The target is a metal-sulfur cluster assembly factor from Chloroflexota.

Target sequence: MDENQGATTFQGGGTAMTRQAADQNSLREAILARLATVIDPETGVNVVRMRLIEELTVDEKGMASYKFHPSSPLCPMAVSLALSIRQTVAEVEGVTGQEIEVVGYIKADELNNILREVVE

Starting antibody Fv, numbered sequentially along each chain: VH: QVQLVQSGAEVKKPGASVKVSCKAFGYTFTDSHLHWVRQAPGQGLEWVGWINPNIGLTNYAQKFQGRVTMTRDTSISTAYMELSRLRSDDTAVYYCARGGYDRPLGGIWGQGTMVTVSS VL: DIQMTQSPSSVSASVGDRVTIACRASESIYFDLNWYQQRPGKAPQLLIYAADELQSGVPSRFSGSGSGTDFTLTINSLQPEDFATYYCQQTFSTPLTFGGGTKLEIK

Computed backbone of the complex, before any changes:
């Protein structure tokens, strides 16, 4: 309800996209704020500070898309951490769905299949 | 050559404490977690907990909460497990094992330390 | 805590046999399952991690399969050195519980 409504801001052109872009950015920041409460059990540091969440975007419908990059290819807690991340994102008000891609993990294909079956 | 070398056997009375050491060779000590696993005579394996040697973060099985303390000294690449208020059913071989982060759990084990608790 | 149940508790077999050992989790552990071999008087040794990944230096006659709650270790063409006790361990959530073990004995 602010001057942000009138500003050309993110990637969009035109007035209609300016408000949608601001709403998408606000939801993206809310997701990151909630993910900052998720702790990597191996380091005691939250997953955002660890940079385990890559390429987070939110579309106009509230669909979140991001990559999960475990701290190592053999991270033993990667499955439980990925499930925790997905649950946390699903709890953010305004998120209508999510698409998660696991990268840099020895069982990435298998984990991606697990996450797709539940995220649909 | 990657190796974990543990301290020698211990005999303790009920109510005492024991501190077992595990010294790492041939790899960067802070790059992997160190797990402690015990095995009572003729019995199976039981997970006690792990330590992240880089930052000292620990995770203990609930059964051992309040009696176990895991520490490390990074200057000598050595982890320690101390178990207090010993009782006869703590008699076991105590193993350290490397795992987590960049290595699969249990790829390397110490030789084991026998701890006998006798009245 | 996740309970891990192994079966059978023991099995007798001959050199050259094919043996299967089962491990069941009380709830889904997805693929977070390791298999270990322990010879008498020795520390355990890792055979399989992440359900089906063969540890470096382990003979290809060992294989793992399964996901979710039901897992199998298979040993093809048993060798004399394979007579040992085998343990599964879930690595999904702490405490990282082991199965009760399966003793493989010479027939």
């Amino acid at each position: 309800m602010d001057e942000n409504q009138g500003a050309t801001t993110f990637q969009g052109g035109g007035t209609a996209m300016t408000r949608q872009a601001a709403d998408q950015n606000s939801l993206r920041e809310a997701i990151l704020a909630r993910l900052a409460t998720v702790i990597d059990p191996e380091t005691g540091v939250n997953v955002v500070r660890m940079r385990l969440i890559e390429e987070l975007t939110v579309d106009e419908k509230g669909m979140a898309s991001y990559k999960f990059h475990p701290s190592s290819p053999l991270c033993p807690m990667a499955v439980s951490l990925a499930l925790s991340i997905r649950q946390t994102v699903a709890e953010v008000e305004g998120v209508t769905g999510q698409e998660i891609e696991v990268v840099g993990y020895i069982k990435a294909d298998e984990l991606n299949n697990i996450l797709r079956e539940v995220v649909e | 050559q990657v190796q974990l070398v543990q301290s020698g056997a211990e005999v303790k009375k009920p109510g005492a404490s024991v501190k077992v050491s595990c010294k790492a060779f041939g790899y960067t000590f802070t790059d992997s977690h160190l797990h402690w696993v015990r095995q009572a005579p003729g019995q199976g394996l039981e997970w006690v907990g792990w330590i992240n040697p880089n930052i000292g973060l620990t995770n203990y099985a609930q059964k051992f909460q309040g009696r176990v303390t895991m520490t490390r000294d990074t200057s000598i690449s050595t982890a320690y497990m101390e178990l207090s208020r010993l009782r006869s059913d703590d008699t076991a071989v105590y193993y350290c094992a490397r795992g987590g982060y960049d290595r699969p759990l249990g790829g390397i084990w110490g030789q084991g330390t026998m701890v006998t608790v006798s009245s | 805590d996740i309970q891990m149940t192994q079966s059978p508790s023991s099995v007798s077999a001959s050199v050259g046999d094919r043996v299967t050992i089962a491990c069941r989790a009380s709830e889904s552990i997805y693929f977070d399952l390791n298999w270990y071999q322990q010879r008498p008087g020795k520390a355990p040794q890792l055979l399989i991690y992440a359900a089906d990944e063969l540890q470096s230096g382990v003979p290809s006659r060992f294989s793992g399969s399964g996901s979710g709650t039901d897992f199998t270790l298979t040993i093809n063409s048993l060798q004399p050195e394979d007579f040992a006790t085998y343990y599964c361990q879930q690595t999904f959530s702490t405490p990282l519980t082991f199965g009760g073990g399966t003793k493989l004995e010479i027939k």

Nothing here was measured experimentally; all structures and effects on binding are computational predictions.

The first variant, heavy-chain His33Ile in CDR-H1, is predicted to bind more tightly than the starting design. Histidine lies against target Glu42 and hydrogen-bonds to its backbone. Isoleucine gives up that bond but keeps the packing, and heavy-chain Trp50 now also meets Glu42, suggesting that a close fit around this target loop matters more than the hydrogen bond. This variant becomes the parent, the design on which further substitutions are made and judged.

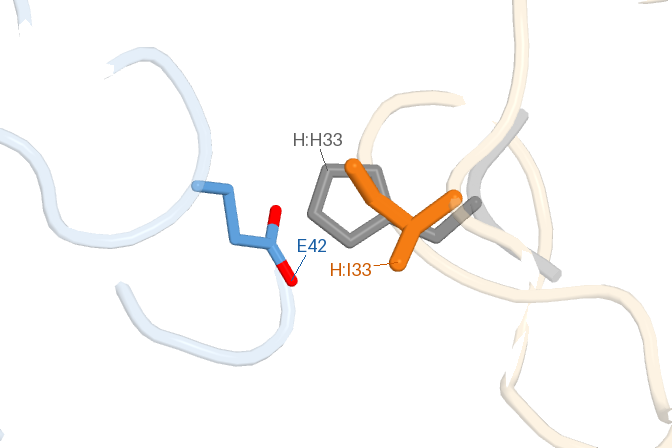
Heavy-chain His33Ile beside target Glu42, with the old side chain in gray, the new one in orange and the target in blue. In every panel, a dashed line is a polar contact in that particular model; a bond that most other predictions lack is treated as absent in the text.

Light-chain Phe92Trp, in CDR-L3, lowers predicted affinity sharply. Phenylalanine rests on Val79, Ser80 and Leu83 of a target helix, while its backbone hydrogen-bonds to Ser80. With tryptophan, no reliable binding geometry emerges, so it can only be inferred that the larger ring fits poorly. Phe92 stays.

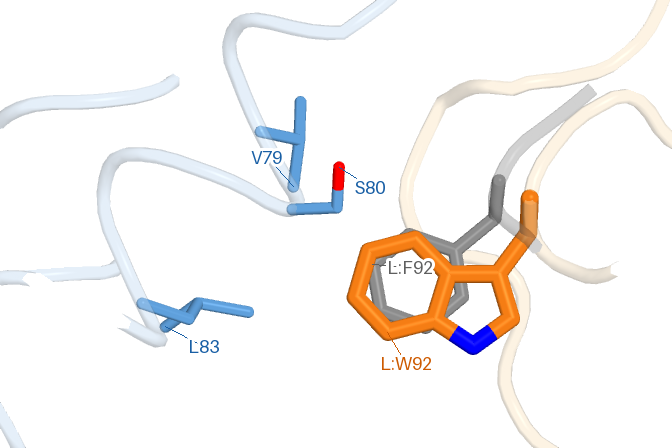
Light-chain Phe92Trp with target Val79, Ser80 and Leu83.

In CDR-H3, heavy-chain Tyr101Trp leaves predicted affinity about the same. The hydrogen bond from its backbone to target Ser72 persists, and tryptophan adds packing against target Thr43 and Ser71 and a main-chain hydrogen bond with Cys75. These extra contacts bring no clear benefit, and the parent keeps tyrosine.

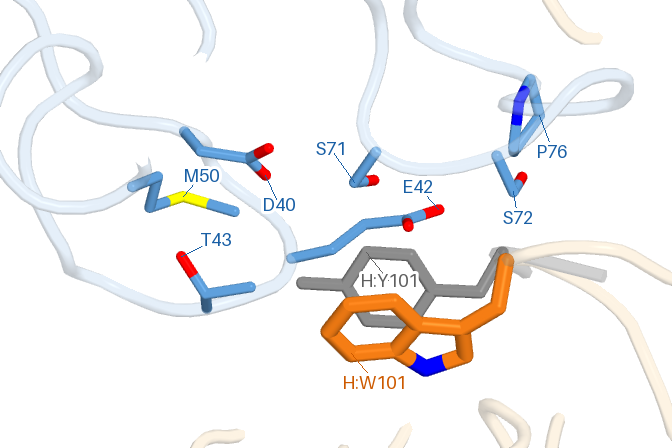
Heavy-chain Tyr101Trp among target residues including Thr43, Ser71 and Ser72.

The variant carrying light-chain Tyr30Leu, in CDR-L1, is predicted to bind far more weakly and is set aside. Tyrosine covers a hydrophobic, helical patch formed by target Val79, Leu83 and Ile114. The leucine variant cannot be placed on the target with confidence, which suggests that hydrophobicity alone does not replace the reach and flat face of the ring.

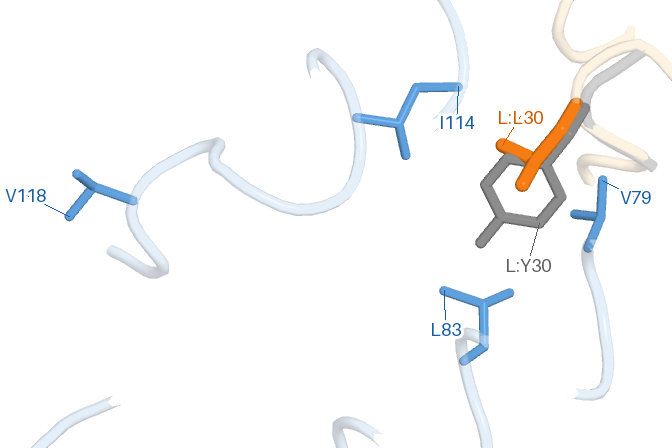
Light-chain Tyr30Leu with target Val79, Leu83, Ile114 and Val118.

Light-chain Ser93Asp, in CDR-L3, is predicted to be tolerated, without a gain. Serine and aspartate both only graze target Met77, so the added charge probably has little to interact with. The parent is unchanged.

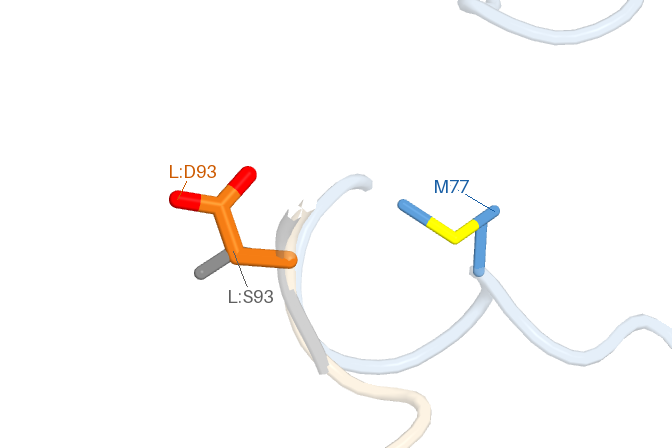
Light-chain Ser93Asp near target Met77.

With heavy-chain Gly99Gln, in CDR-H3, predicted affinity is much higher. Glycine makes no lasting contact with the target, whereas glutamine hydrogen-bonds to target Glu42 and lies against Pro76. The new side chain appears to fill unused space between the target loops while offering an amide donor to the acidic residue. Gln99 joins Ile33 in the new parent.

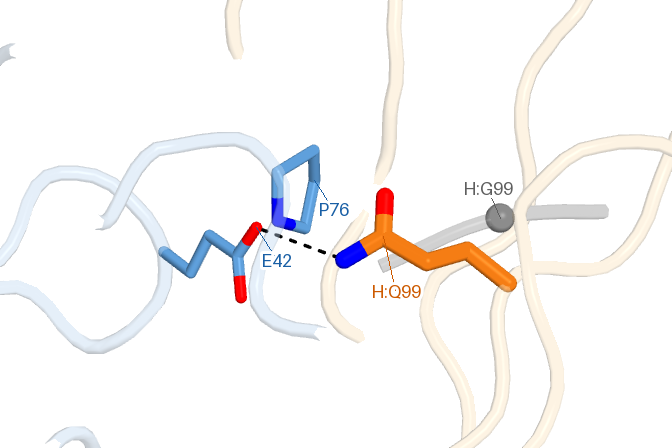
Heavy-chain Gly99Gln with target Glu42 and Pro76.

Heavy-chain Leu34Ile, in CDR-H1, is predicted to be neutral. Although adjacent to position 33, neither residue engages the target consistently, and the substitution is not carried forward.

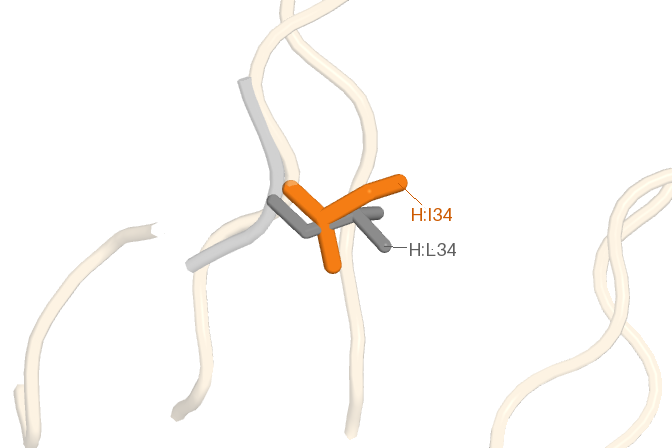
Heavy-chain Leu34Ile, with no target residue near enough to be shown.

Returning to CDR-L1, light-chain Tyr30Thr is predicted to be severely damaging. Threonine still touches target Val79 and Ile114 but loses Leu83. Together with the leucine variant, this suggests that the patch needs a side chain large enough to span it, and the parent retains tyrosine.

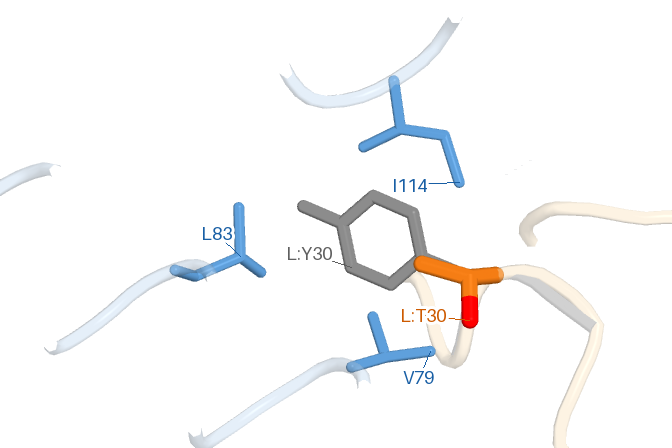
Light-chain Tyr30Thr with target Val79, Leu83 and Ile114.

Heavy-chain Ile33Tyr, in CDR-H1, gives a far lower predicted affinity. Tyrosine keeps the packing on target Glu42 and restores the bond that histidine made to its backbone. However, heavy-chain Trp50 no longer lies against Glu42, and heavy-chain Gln99 loses its hydrogen bond to it. Both aromatic residues at position 33 thus seem to make their own bond at their neighbours' expense, and the more compact isoleucine is kept.

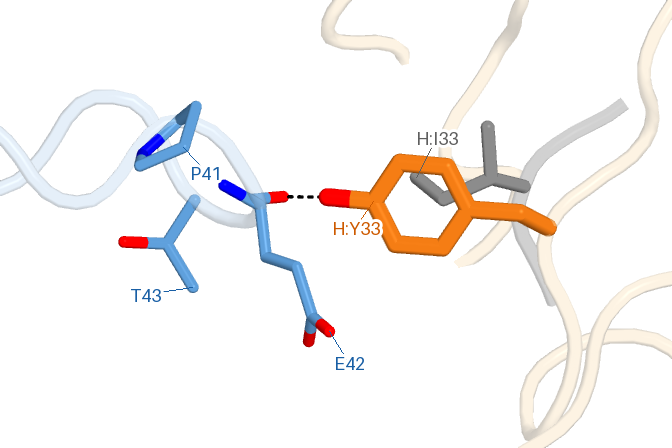
Heavy-chain Ile33Tyr beside target Pro41, Glu42 and Thr43.

The light-chain Phe31Trp variant, altered in CDR-L1, is predicted to bind about as tightly as the parent. Either ring contacts target Val79, Tyr105, Lys107, Glu110, Leu111 and Ile114. Tryptophan adds a hydrogen bond to Tyr105, and heavy-chain Tyr101 gains contact with target Ser71, but light-chain Asp32 and Ala50 lose their respective contacts with target Val79 and Lys107. The gains and losses plausibly cancel, and phenylalanine remains.

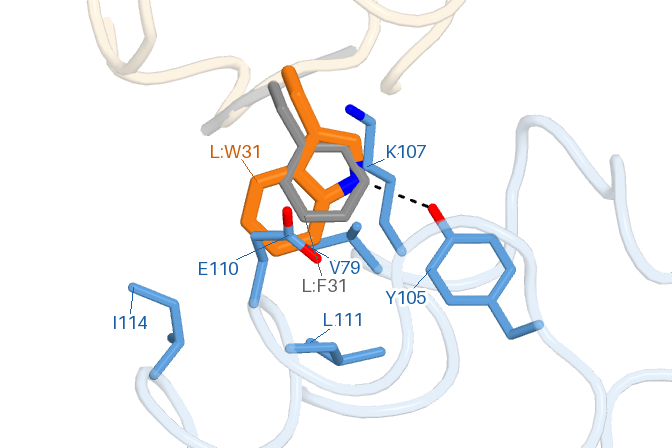
Light-chain Phe31Trp with target Val79, Tyr105, Lys107, Glu110, Leu111 and Ile114.

Heavy-chain Gln99Trp, in CDR-H3, is predicted to weaken binding. The hydrogen bond to target Glu42 and the packing on Pro76 both disappear, and tryptophan finds no stable contact in their place. Bulk alone is apparently insufficient here, so the slender, flexible glutamine stays.

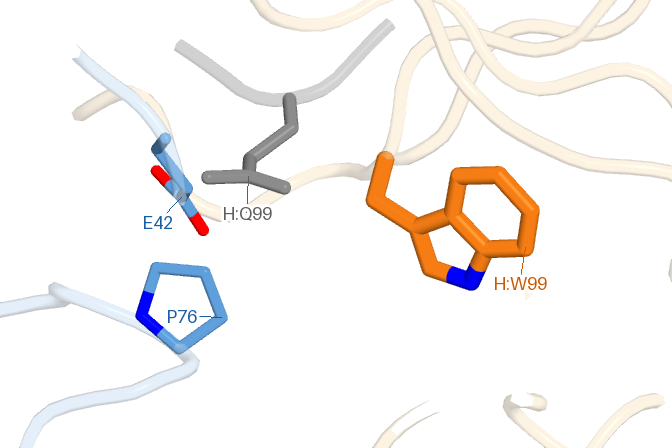
Heavy-chain Gln99Trp with target Glu42 and Pro76.

In the framework, light-chain Tyr49Pro is predicted to be damaging and is not adopted. Tyrosine reaches both Leu74 and Ile106 of the target, while proline reaches only Leu74. The lost contact may account for the decline, although proline could also distort the backbone leading into CDR-L2.

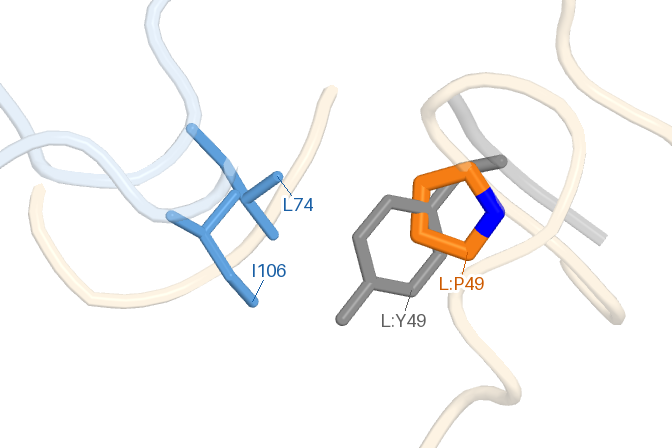
Light-chain Tyr49Pro with target Leu74 and Ile106.

Light-chain Ser93Ala, in CDR-L3, makes little difference to predicted affinity. Alanine, like serine and aspartate, merely brushes target Met77, so the serine hydroxyl appears dispensable. With nothing gained, the parent keeps serine.

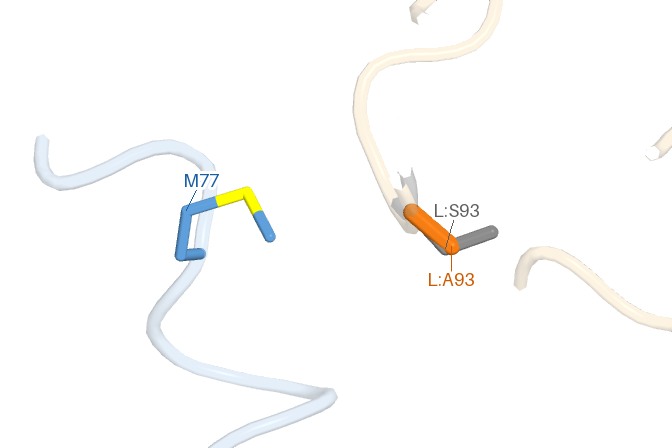
Light-chain Ser93Ala near target Met77.

Heavy-chain Arg103Glu, a charge reversal in CDR-H3, is predicted to be advantageous and is carried forward. Both residues make only glancing contact with target Leu74, so the contacts do not explain the result. Longer-range electrostatics or an effect on loop conformation is possible, but neither is established.

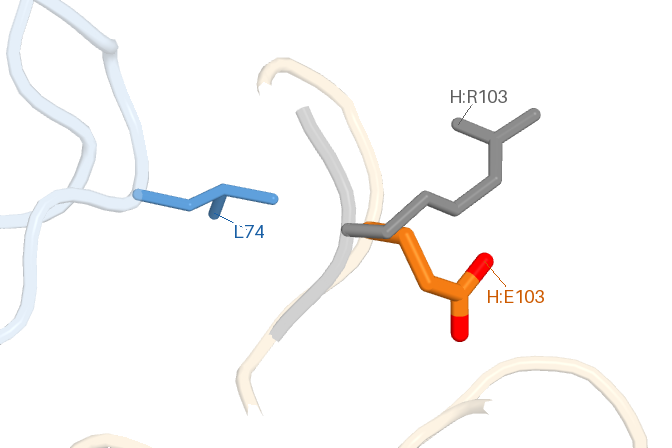
Heavy-chain Arg103Glu near target Leu74.

The best design overall is heavy-chain His33Ile/Gly99Gln/Arg103Glu, with the light chain unchanged. It is predicted to bind far more tightly than the starting design, and its interface is modelled with confidence.

Final sequence: VH: QVQLVQSGAEVKKPGASVKVSCKAFGYTFTDSILHWVRQAPGQGLEWVGWINPNIGLTNYAQKFQGRVTMTRDTSISTAYMELSRLRSDDTAVYYCARQGYDEPLGGIWGQGTMVTVSS VL: DIQMTQSPSSVSASVGDRVTIACRASESIYFDLNWYQQRPGKAPQLLIYAADELQSGVPSRFSGSGSGTDFTLTINSLQPEDFATYYCQQTFSTPLTFGGGTKLEIK

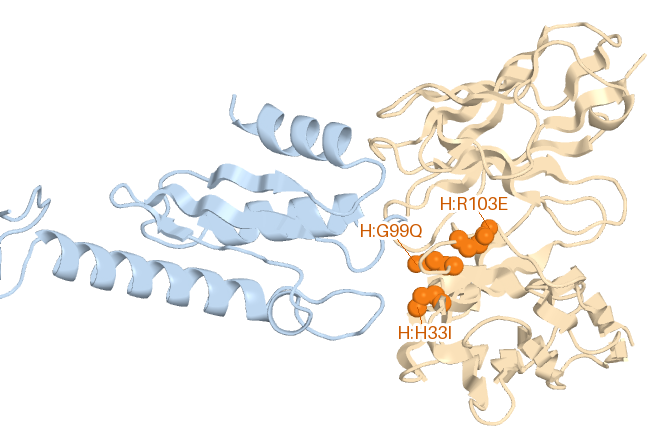
The whole final complex, with the target in pale blue, the binder in pale orange and the side chains that differ from the start as orange spheres.

Against this target, the predictions favor heavy-chain residues that fit together around the loop bearing target Glu42. That means a compact aliphatic side chain at position 33 and a flexible hydrogen-bond donor at 99, supported by Trp50 packing and an Asn52 bond to the target backbone. Heavy-chain position 101 bonds to target Ser72 through its main chain and accepts tyrosine or tryptophan, while glutamate is preferred to arginine at 103 for reasons that remain unclear.

On the light chain, they favor aromatic rings over the target's helical surface around Val79, Leu83 and Ile114: tyrosine at 30, phenylalanine or tryptophan at 31, and phenylalanine at 92. Light-chain Tyr49 spans target Leu74 and Ile106, and light-chain Asp52 and Glu53 form salt bridges with target Lys107, although these two acidic residues were not varied. Light-chain position 93 and heavy-chain position 34 tolerate the substitutions tried. The changes predicted to cost affinity are smaller, non-aromatic residues at light-chain 30, proline at light-chain 49, tryptophan at light-chain 92 and bulky rings at heavy-chain 33 or 99.